The starting design was a 93-residue minibinder of three helices, computed to lie with its first and third helices against the target, a phage tail protein from Planctomycetaceae, or perhaps one domain of it. The second helix made no direct contact.

Target sequence: MKQLAISSSLMSYWRDEVVVDLPTIYPGMRLDTSSLPGWLEWRTEFWKPYAQRSGQWELQRLSVEVHVYAKGLDTGPVLQRLIDGVLPVLTRKTIEVHDYEQSGTPLLGYVRLDEPEVRELSREELNRSGSTLRHALIEWRGRAQEVT
Starting binder sequence: SFEEFQRKGRILLYEFVLLTIEIIDEYVDSMSVEEFIEQLDSSFRDFRKILRKLRREMGVFSEETRRFIREVERQVDRMKRFLLELFLEEKRQ

Here is the predicted structure of the unmutated complex.
């Protein structure tokens, strides 16, 4: 199953379901963050394939990473509220995978994301203006299966 | 509608399949083949129960629905064989 279709379907789902009032930066996108109170960064990684015989349904291991950045004087509660706001979007979700490069956007399969792992990566990071910048990483592991 | 039932039923089927693959990833080294077969049987009994509940709640009882459910039952049989083969291949490592 095409990795591009999985990634595009996940990004489309995220865009439609995320409710926090902050922009998400996707791969290859440029955004000036200097005036933003915070933002999200999105990344998809694909992992070791399963041991499968020829002619079987394709399976893929993957992860979705979302980096959460928050600026301001009240950094602790703000960061935690953002994390709480985005965790439900992908946690234990089964999502349709479509091929957006083909007419009619055919269904190719399904991807499911599990319980996330959350790590705070910096507590003292400063932005260019000297205000506190907080940073957390949320990682969902998952698997995708093509339809039979 | 039948189309919405079909869509939700397929999502549910693949949810159970993908949850089973997670079990393989976590437990292939510690779970016996017999234990895995019992897990498969239990999981897909639960799937069938939830699918019947979904059909009842949506009020969809057409001939199209009966055909779809028969197709899903055949898919479950193929999926169980596929998942068992996957477990065995992953265990062989």
């Amino acid at each position: 199953m095409k990795q591009l279709a999985i990634s595009s379907s996940l990004m489309s789902y995220w865009r439609d379901e995320v409710v926090v009032d902050l922009p998400t930066i996707y791969p290859g996108m440029r955004l000036d963050t200097s005036s933003l109170p915070g933002w999200l960064e999105w990344r998809t990684e694909f992992w070791k394939p399963y041991a499968q015989r020829s002619g079987q349904w394709e399976l893929q291991r993957l992860s979705v990473e979302v980096h959460v950045y928050a600026k301001g004087l009240d950094t602790g509660p703000v960061l935690q509220r953002l994390i709480d706001g985005v965790l439900p979007v992908l946690t234990r979700k089964t999502i349709e995978v479509h091929d957006y490069e083909q007419s009619g956007t055919p269904l190719l399969g399904y991807v499911r994301l599990d319980e996330p792992e959350v790590r705070e990566l910096s507590r003292e990071e400063l932005n260019r203006s000297g205000s506190t910048l907080r940073h957390a990483l949320i990682e969902w592991r998952g698997r995708a299966q093509e339809v039979t | 509608s039948f189309e919405e039932f079909q869509r939700k039923g397929r999502i549910l089927l693949y949810e159970f399949v993908l949850l089973t693959i997670e079990i393989i990833d976590e437990y292939v080294d510690s779970m016996s083949v017999e234990e895995f077969i019992e897990q498969l049987d239990s999981s897909f009994r639960d799937f069938r129960k939830i699918l019947r509940k979904l059909r009842r709640e949506m009020g969809v009882f057409s001939e199209e629905t009966r055909r779809f459910i028969r197709e899903v039952e055949r898919q479950v049989d193929r999926m169980k064989r596929f998942l068992l083969e996957l477990f065995l291949e992953e265990k062989r490592q």

The site combined target strands, including Leu59, Arg61, Thr94, Glu96, Tyr110 to Arg112 and Arg143 to Gln145, with loops around Tyr50 to Arg53 and Val147 to Thr148. On the binder's helix 1, Arg7 formed a salt bridge with target Glu96, Tyr14 and Leu18 packed against the strands, and Asp25 paired with target Arg61 and Arg143. On helix 3, Phe82 and Leu86 covered target Leu59, while Glu90 reached Arg61. Nobody measured binding here: every structure and every effect described below came out of a structure prediction model.

The first design carried p.Glu22Ser, on helix 1. Glu22 packed on target Arg143 but sat close to Asp114, another acid. The replacement was predicted to render the binder more potent at binding the target, and it became the incumbent. Ser22 still packed on Arg143, while Phe82 lost its contact with Gln145. Relief of the repulsion between two negative charges probably explains the gain.

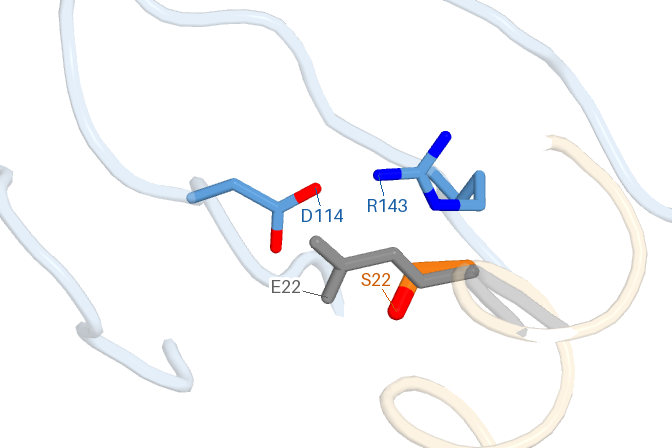
Binder p.Glu22Ser near target Asp114 and Arg143, with the old side chain in gray, the new one in orange and the target's residues in blue. These views use one predicted model apiece and draw its polar contacts as dashes; only those that persist from model to model count as bonds in the text.

Next came p.Arg7Gln, p.Arg78Asp and p.Arg92Pro together. Arg7 held the salt bridge with target Glu96, Arg78 grazed Trp57, and Arg92 lay near Arg53, a like charge. The variant was predicted to lose a great deal of affinity for the target. The model found no trustworthy docked arrangement, so there were no new contacts to read. Loss of the Arg7 charge opposite Glu96 may have contributed, but the three effects cannot be separated.

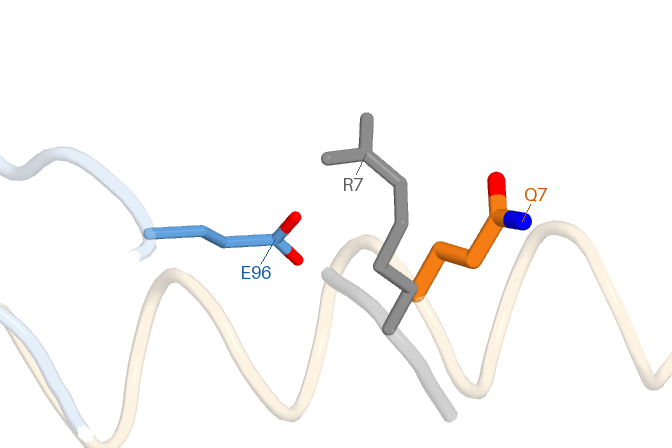
Binder p.Arg7Gln beside target Glu96, with the variant laid onto the earlier design's pose.

The following design combined p.Tyr14Asn, p.Glu15Gln and p.Phe82Ile. Tyr14 packed on target Tyr110 and Val147 and hydrogen-bonded to the backbone of Thr148; Glu15 bonded to Thr94 and formed a salt bridge with Arg112; Phe82 packed on Trp57 and Leu59. Together they yielded a binder that, compared to the incumbent, was predicted to grip the target far less firmly. Again the placement was too uncertain to interpret. Two aromatic rings and one charge had gone, a plausible joint cause.

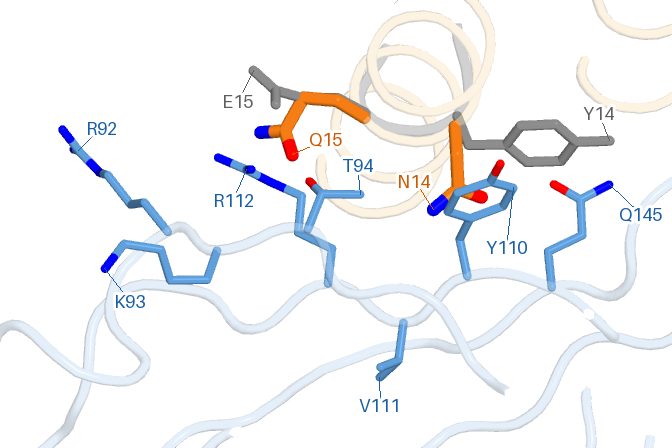
Binder p.Tyr14Asn and p.Glu15Gln near target Thr94, Tyr110, Arg112 and Gln145, with the variant laid onto the earlier design's pose.

On helix 3, p.Leu86Ala was tried alone. Leu86 packed on target Tyr50 and Leu59. The replacement was predicted to render the binder much less potent at binding the target. Ala86 made no lasting contact, and nearby Ile21 let go of Tyr50. The shorter side chain probably left a nonpolar patch poorly covered.

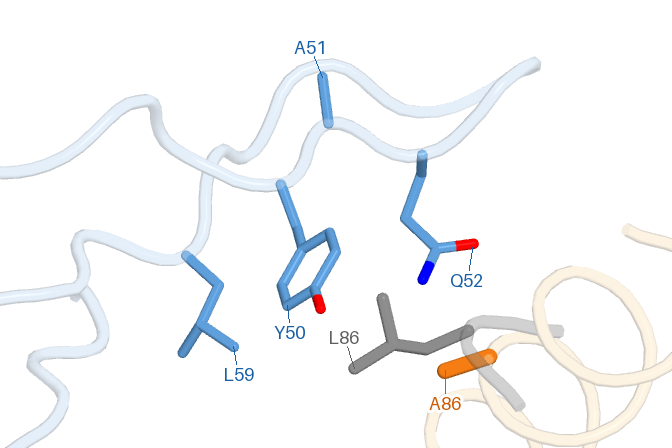
Binder p.Leu86Ala near target Tyr50, Ala51, Gln52 and Leu59.

Then p.Phe82Tyr was tested, also on helix 3, where Phe82 packed on target Trp57 and Leu59. This variant was predicted to gain affinity for the target and became the new incumbent, carrying both Ser22 and Tyr82. Tyr82 kept Trp57, added packing on Gln145, and hydrogen-bonded with Gln52 and Gln145, though it lost Leu59. The likely advantage is a ring that also offers a polar group to two glutamines.

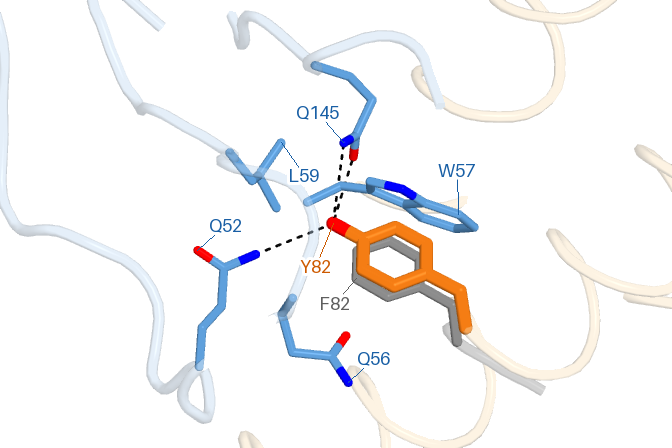
Binder p.Phe82Tyr near target Gln52, Trp57, Leu59 and Gln145.

Another design joined p.Val17Leu, p.Leu18Trp and p.Leu86Lys. Val17 only skimmed target Gln145; Leu18 packed on Tyr110, Val111, Arg112, Arg143 and Gln145; Leu86 covered Tyr50 and Leu59. The result was a binder that, compared to the incumbent, was predicted to grip the target far less firmly. The model gave no dependable pose. Lysine's charge is a poor match for the nonpolar contacts of Leu86, and tryptophan may be too bulky at 18, but neither was isolated.

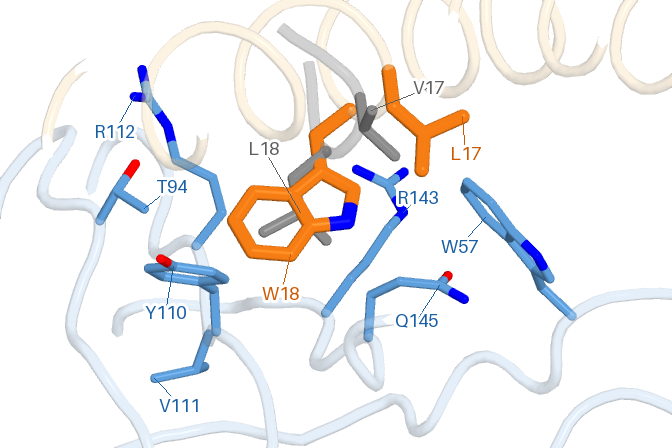
Binder p.Val17Leu and p.Leu18Trp near target Tyr110, Val111, Arg112, Arg143 and Gln145.

The next combination was p.Ile21Leu, p.Tyr82Phe and p.Glu90His. Ile21 packed on target Tyr50, Leu59 and Arg143; Tyr82 held its two glutamine bonds; Glu90 bonded to the Ala51 backbone and formed a salt bridge with Arg61. The trio was predicted to render the binder much less potent at binding the target. Leu21 kept only Leu59, Phe82 packed on Trp57 and Leu59 without hydrogen bonds, and His90 kept only Tyr50. The shared loss of polar and charged contacts probably mattered.

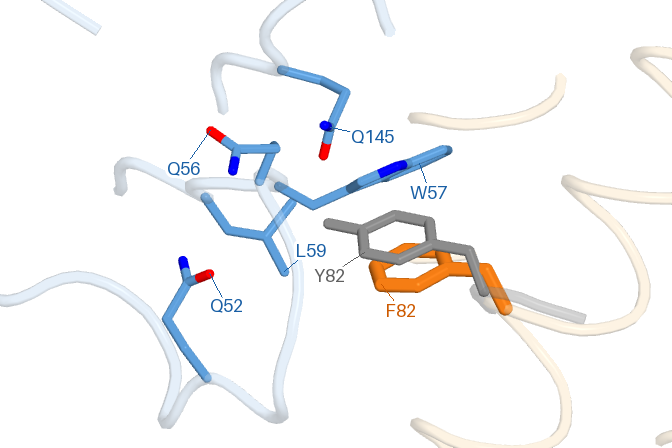
Binder p.Tyr82Phe near target Gln52, Trp57, Leu59 and Gln145.

A design with p.Glu15Phe, p.Ser43Ile and p.Tyr82Arg followed. Glu15 bonded with target Thr94 and Arg112, Ser43 on helix 2 touched nothing steadily, and Tyr82 engaged Trp57, Gln52 and Gln145. The variant was predicted to lose much of its affinity for the target. The binder settled in a different pose, with Phe15 on Leu59, Tyr110 and Gln145, and Arg82 without a steady partner. A large nonpolar ring at 15 may have favored the shift, though three changes were involved.

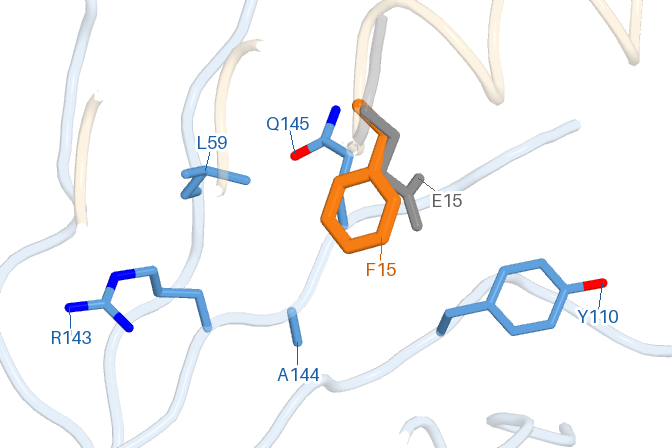
Binder p.Glu15Phe near target Leu59, Tyr110, Arg143 and Gln145, with the old binder laid onto the new pose.

Then came p.Leu19Thr, p.Ser22Leu and p.Arg92Gln. Leu19 packed on target Arg112, Ser22 lightly met Asp114 and Arg143, and Arg92 remained near Arg53. They yielded a binder that, compared to the incumbent, was predicted to grip the target less firmly. Thr19 hydrogen-bonded with Arg112 and Leu22 packed on Asp114 and Arg143, but Glu90 lost its salt bridge with Arg61 and Glu15 its bond with Thr94. Those polar losses are the likeliest reason.

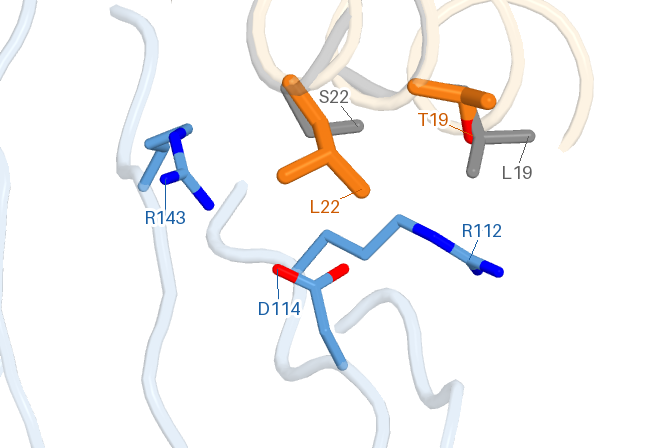
Binder p.Leu19Thr and p.Ser22Leu near target Arg112, Asp114 and Arg143.

Position 19 was then probed alone with p.Leu19Gln, the leucine again packing on target Arg112. The replacement was predicted to render the binder neither more nor less potent at binding the target, and the incumbent stood. Gln19 still packed on Arg112; Ser22 gained a bond with Asp114 as Glu15 lost one with Thr94. The preserved packing probably accounts for the tie.

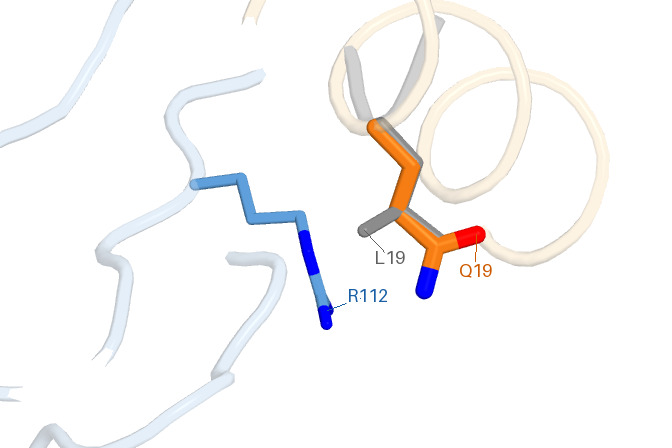
Binder p.Leu19Gln near target Arg112.

On helix 3, p.Arg78Met replaced an arginine that only brushed target Trp57 and Thr148. The variant was predicted to keep the affinity of the incumbent, which stayed in place. Met78 packed on Trp57, apparently too modest a gain to register.

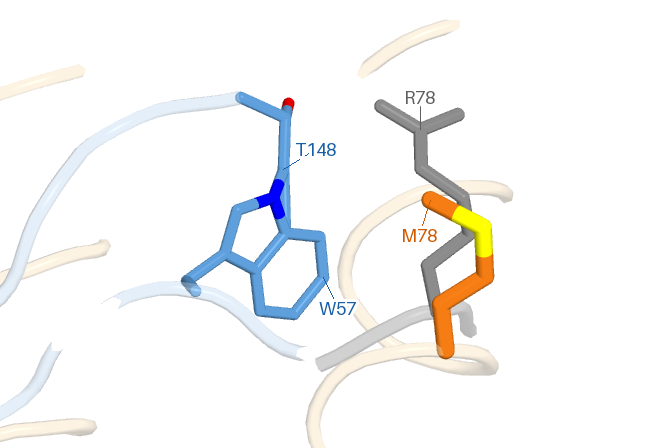
Binder p.Arg78Met near target Trp57 and Thr148.

On helix 1, p.Val17His replaced a valine that scarcely met target Gln145. It yielded a binder that, compared to the incumbent, was predicted to grip the target just as firmly, so nothing was carried forward. His17 packed on Trp57 and hydrogen-bonded with Gln145, but Tyr14 and Leu18 lost packing on Gln145, and Ile21 lost Tyr50. Gains and losses seem to have cancelled.

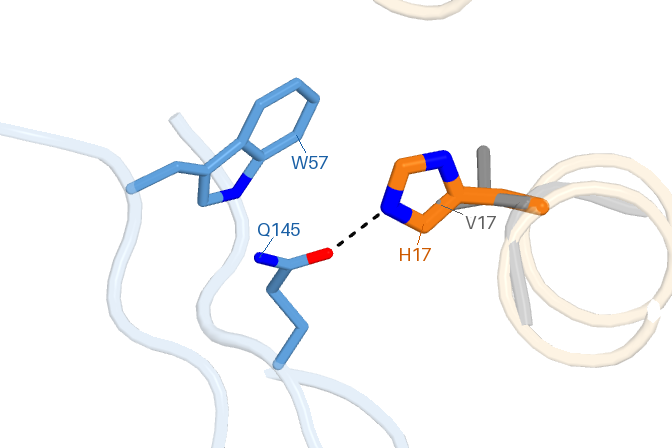
Binder p.Val17His near target Trp57 and Gln145.

Next, p.Tyr14Thr stood alone. Tyr14 packed on target Tyr110, Gln145 and Val147. The replacement was predicted to render the binder far less potent at binding the target. No reliable pose emerged, so its contacts are unknown. Threonine is small and has no ring, and probably could not fill the tyrosine's place.

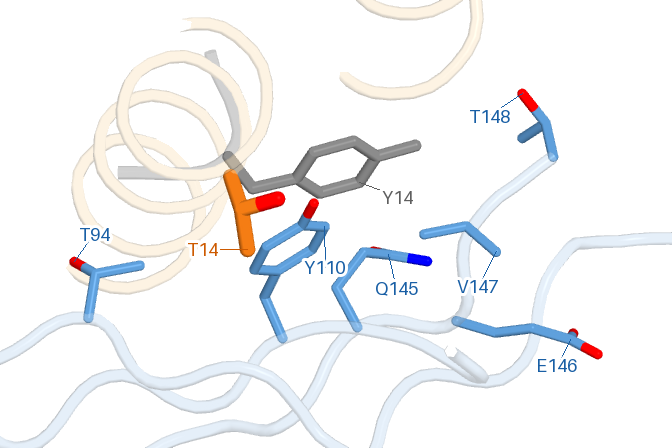
Binder p.Tyr14Thr near target Tyr110, Gln145, Val147 and Thr148, with the variant laid onto the earlier design's pose.

Position 78 returned with p.Arg78Lys, the arginine still only grazing target Trp57 and Thr148. The variant was predicted to keep the affinity of the incumbent. Lys78 packed on Trp57, much as methionine had, which suggests that charge matters little here.

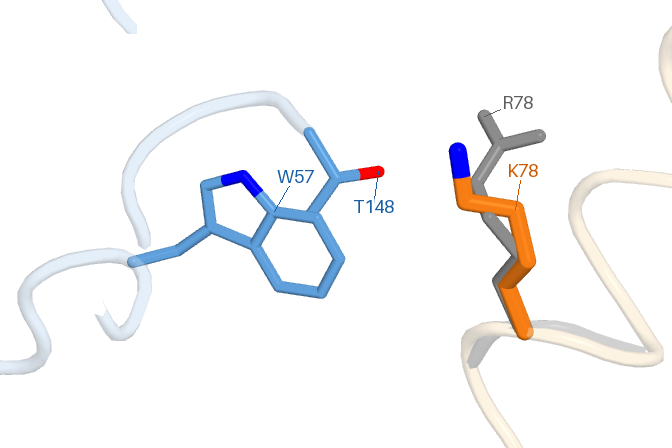
Binder p.Arg78Lys near target Trp57 and Thr148.

The next design brought p.Glu15Ser, p.Ile21Ala and p.Met79Gln together. Glu15 bonded with target Thr94 and Arg112, Ile21 packed on Tyr50, Leu59 and Arg143, and Met79 packed on Trp57 and Thr148. They yielded a binder that, compared to the incumbent, was predicted to grip the target more firmly, and all three joined Ser22 and Tyr82 in a new incumbent. Ser15 kept the Thr94 bond but not the Arg112 salt bridge, Ala21 kept only Leu59, and Gln79 bonded with Gln145. Tyr82 regained Leu59 but lost Gln145. These contacts do not clearly explain the gain, nor show which replacement supplied it.

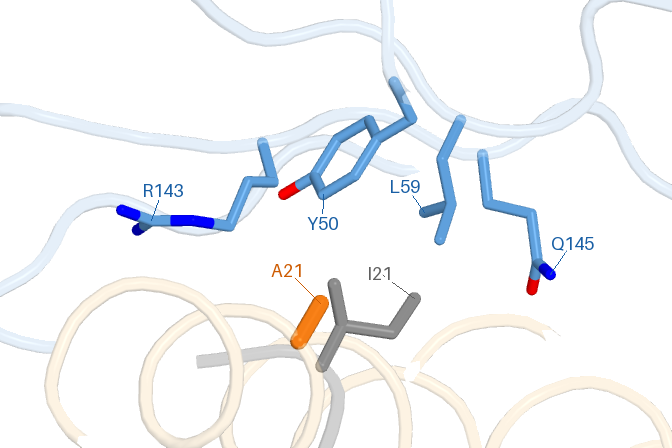
Binder p.Ile21Ala near target Tyr50, Leu59, Arg143 and Gln145.

After that came p.Arg7Pro, p.Ser15Gln and p.Leu18Arg. Arg7 paired with target Glu96, Ser15 bonded with Thr94, and Leu18 packed on Tyr110, Val111, Arg112, Arg143 and Ala144. The combination was predicted to render the binder much less potent at binding the target. The model could not place it with confidence. Arg18 would bring positive charge towards Arg112 and Arg143, a likely but unisolated problem.

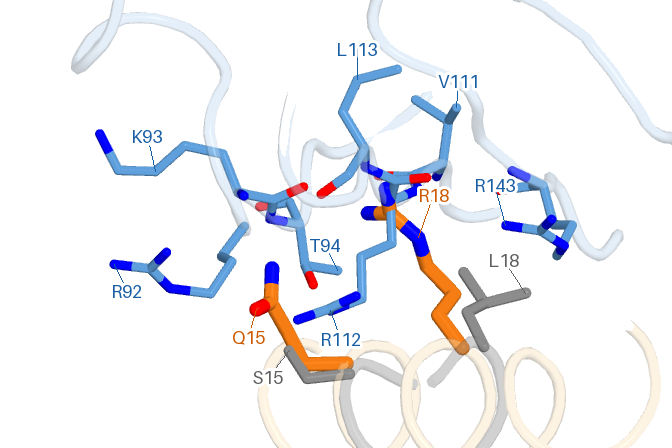
Binder p.Ser15Gln and p.Leu18Arg near target Thr94, Val111, Arg112 and Arg143, with the variant laid onto the earlier design's pose.

Another design held p.Ser15Tyr, p.Gln79Arg and p.Gln93Met. Ser15 bonded with target Thr94, Gln79 with Gln145, and Gln93, in the loop after helix 3, packed on Ala51. The variant was predicted to lose much of its affinity for the target. The pose changed: Tyr15 packed on Trp57, Gln145 and Val147, while Arg79 and Met93 found no steady partner. The bulky ring at 15 may have helped displace the binder, but the changes came together.

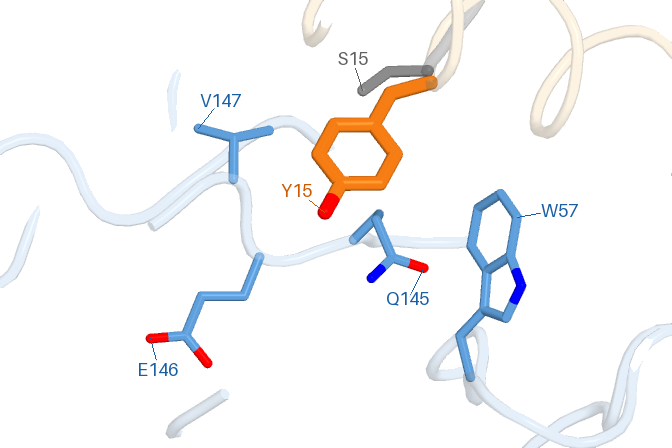
Binder p.Ser15Tyr near target Trp57, Gln145 and Val147, with the old binder laid onto the new pose.

The best design was therefore the incumbent carrying Ser15, Ala21, Ser22, Gln79 and Tyr82, predicted to bind far better than the start. Whether it truly binds remains unknown.

Final binder sequence: SFEEFQRKGRILLYSFVLLTASIIDEYVDSMSVEEFIEQLDSSFRDFRKILRKLRREMGVFSEETRRFIREVERQVDRQKRYLLELFLEEKRQ

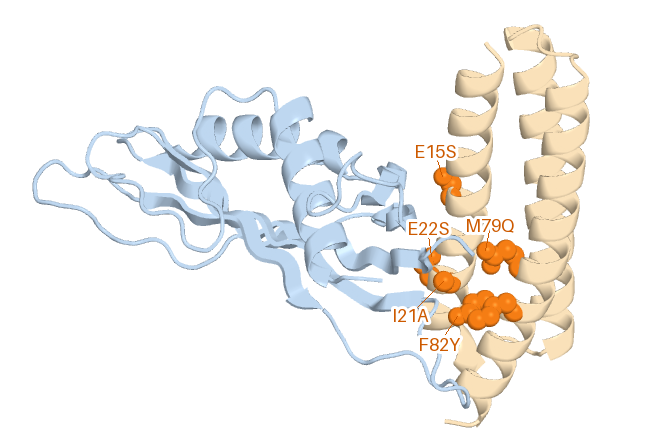
The whole final complex, with the target in pale blue, the binder in pale orange and the side chains that differ from the start as orange spheres.

For this target, the predictions favor two helices that cover its strands with well-fitted nonpolar and aromatic side chains, bordered by matched charges. The clearest needs are Tyr14, against target Tyr110, Gln145 and Val147, and Leu86, against Tyr50: shortening either one alone was predicted to be very costly. At 82, tyrosine was favored over phenylalanine in a direct comparison. At 22, small serine was favored over glutamate, which crowded target Asp114. Leu18 appears to want to stay a leucine, and Arg7 to keep its charge opposite Glu96, though both were altered only in combinations. The same doubt covers Glu90, which pairs with Arg61. Asp25, which pairs with Arg61 and Arg143, was never varied. Position 15 accepted glutamate or serine; large rings there accompanied changed poses, and glutamine appeared only in losing combinations. Ala21 and Gln79 belong to a favored set, without individual proof. Positions 17, 19 and 78 tolerated the single replacements tried, so they offer room for other needs. The things to avoid are a trimmed Tyr14 or Leu86, an acid beside Asp114 and, more tentatively, positive charge near Arg112 and Arg143 or a bulky ring at 15.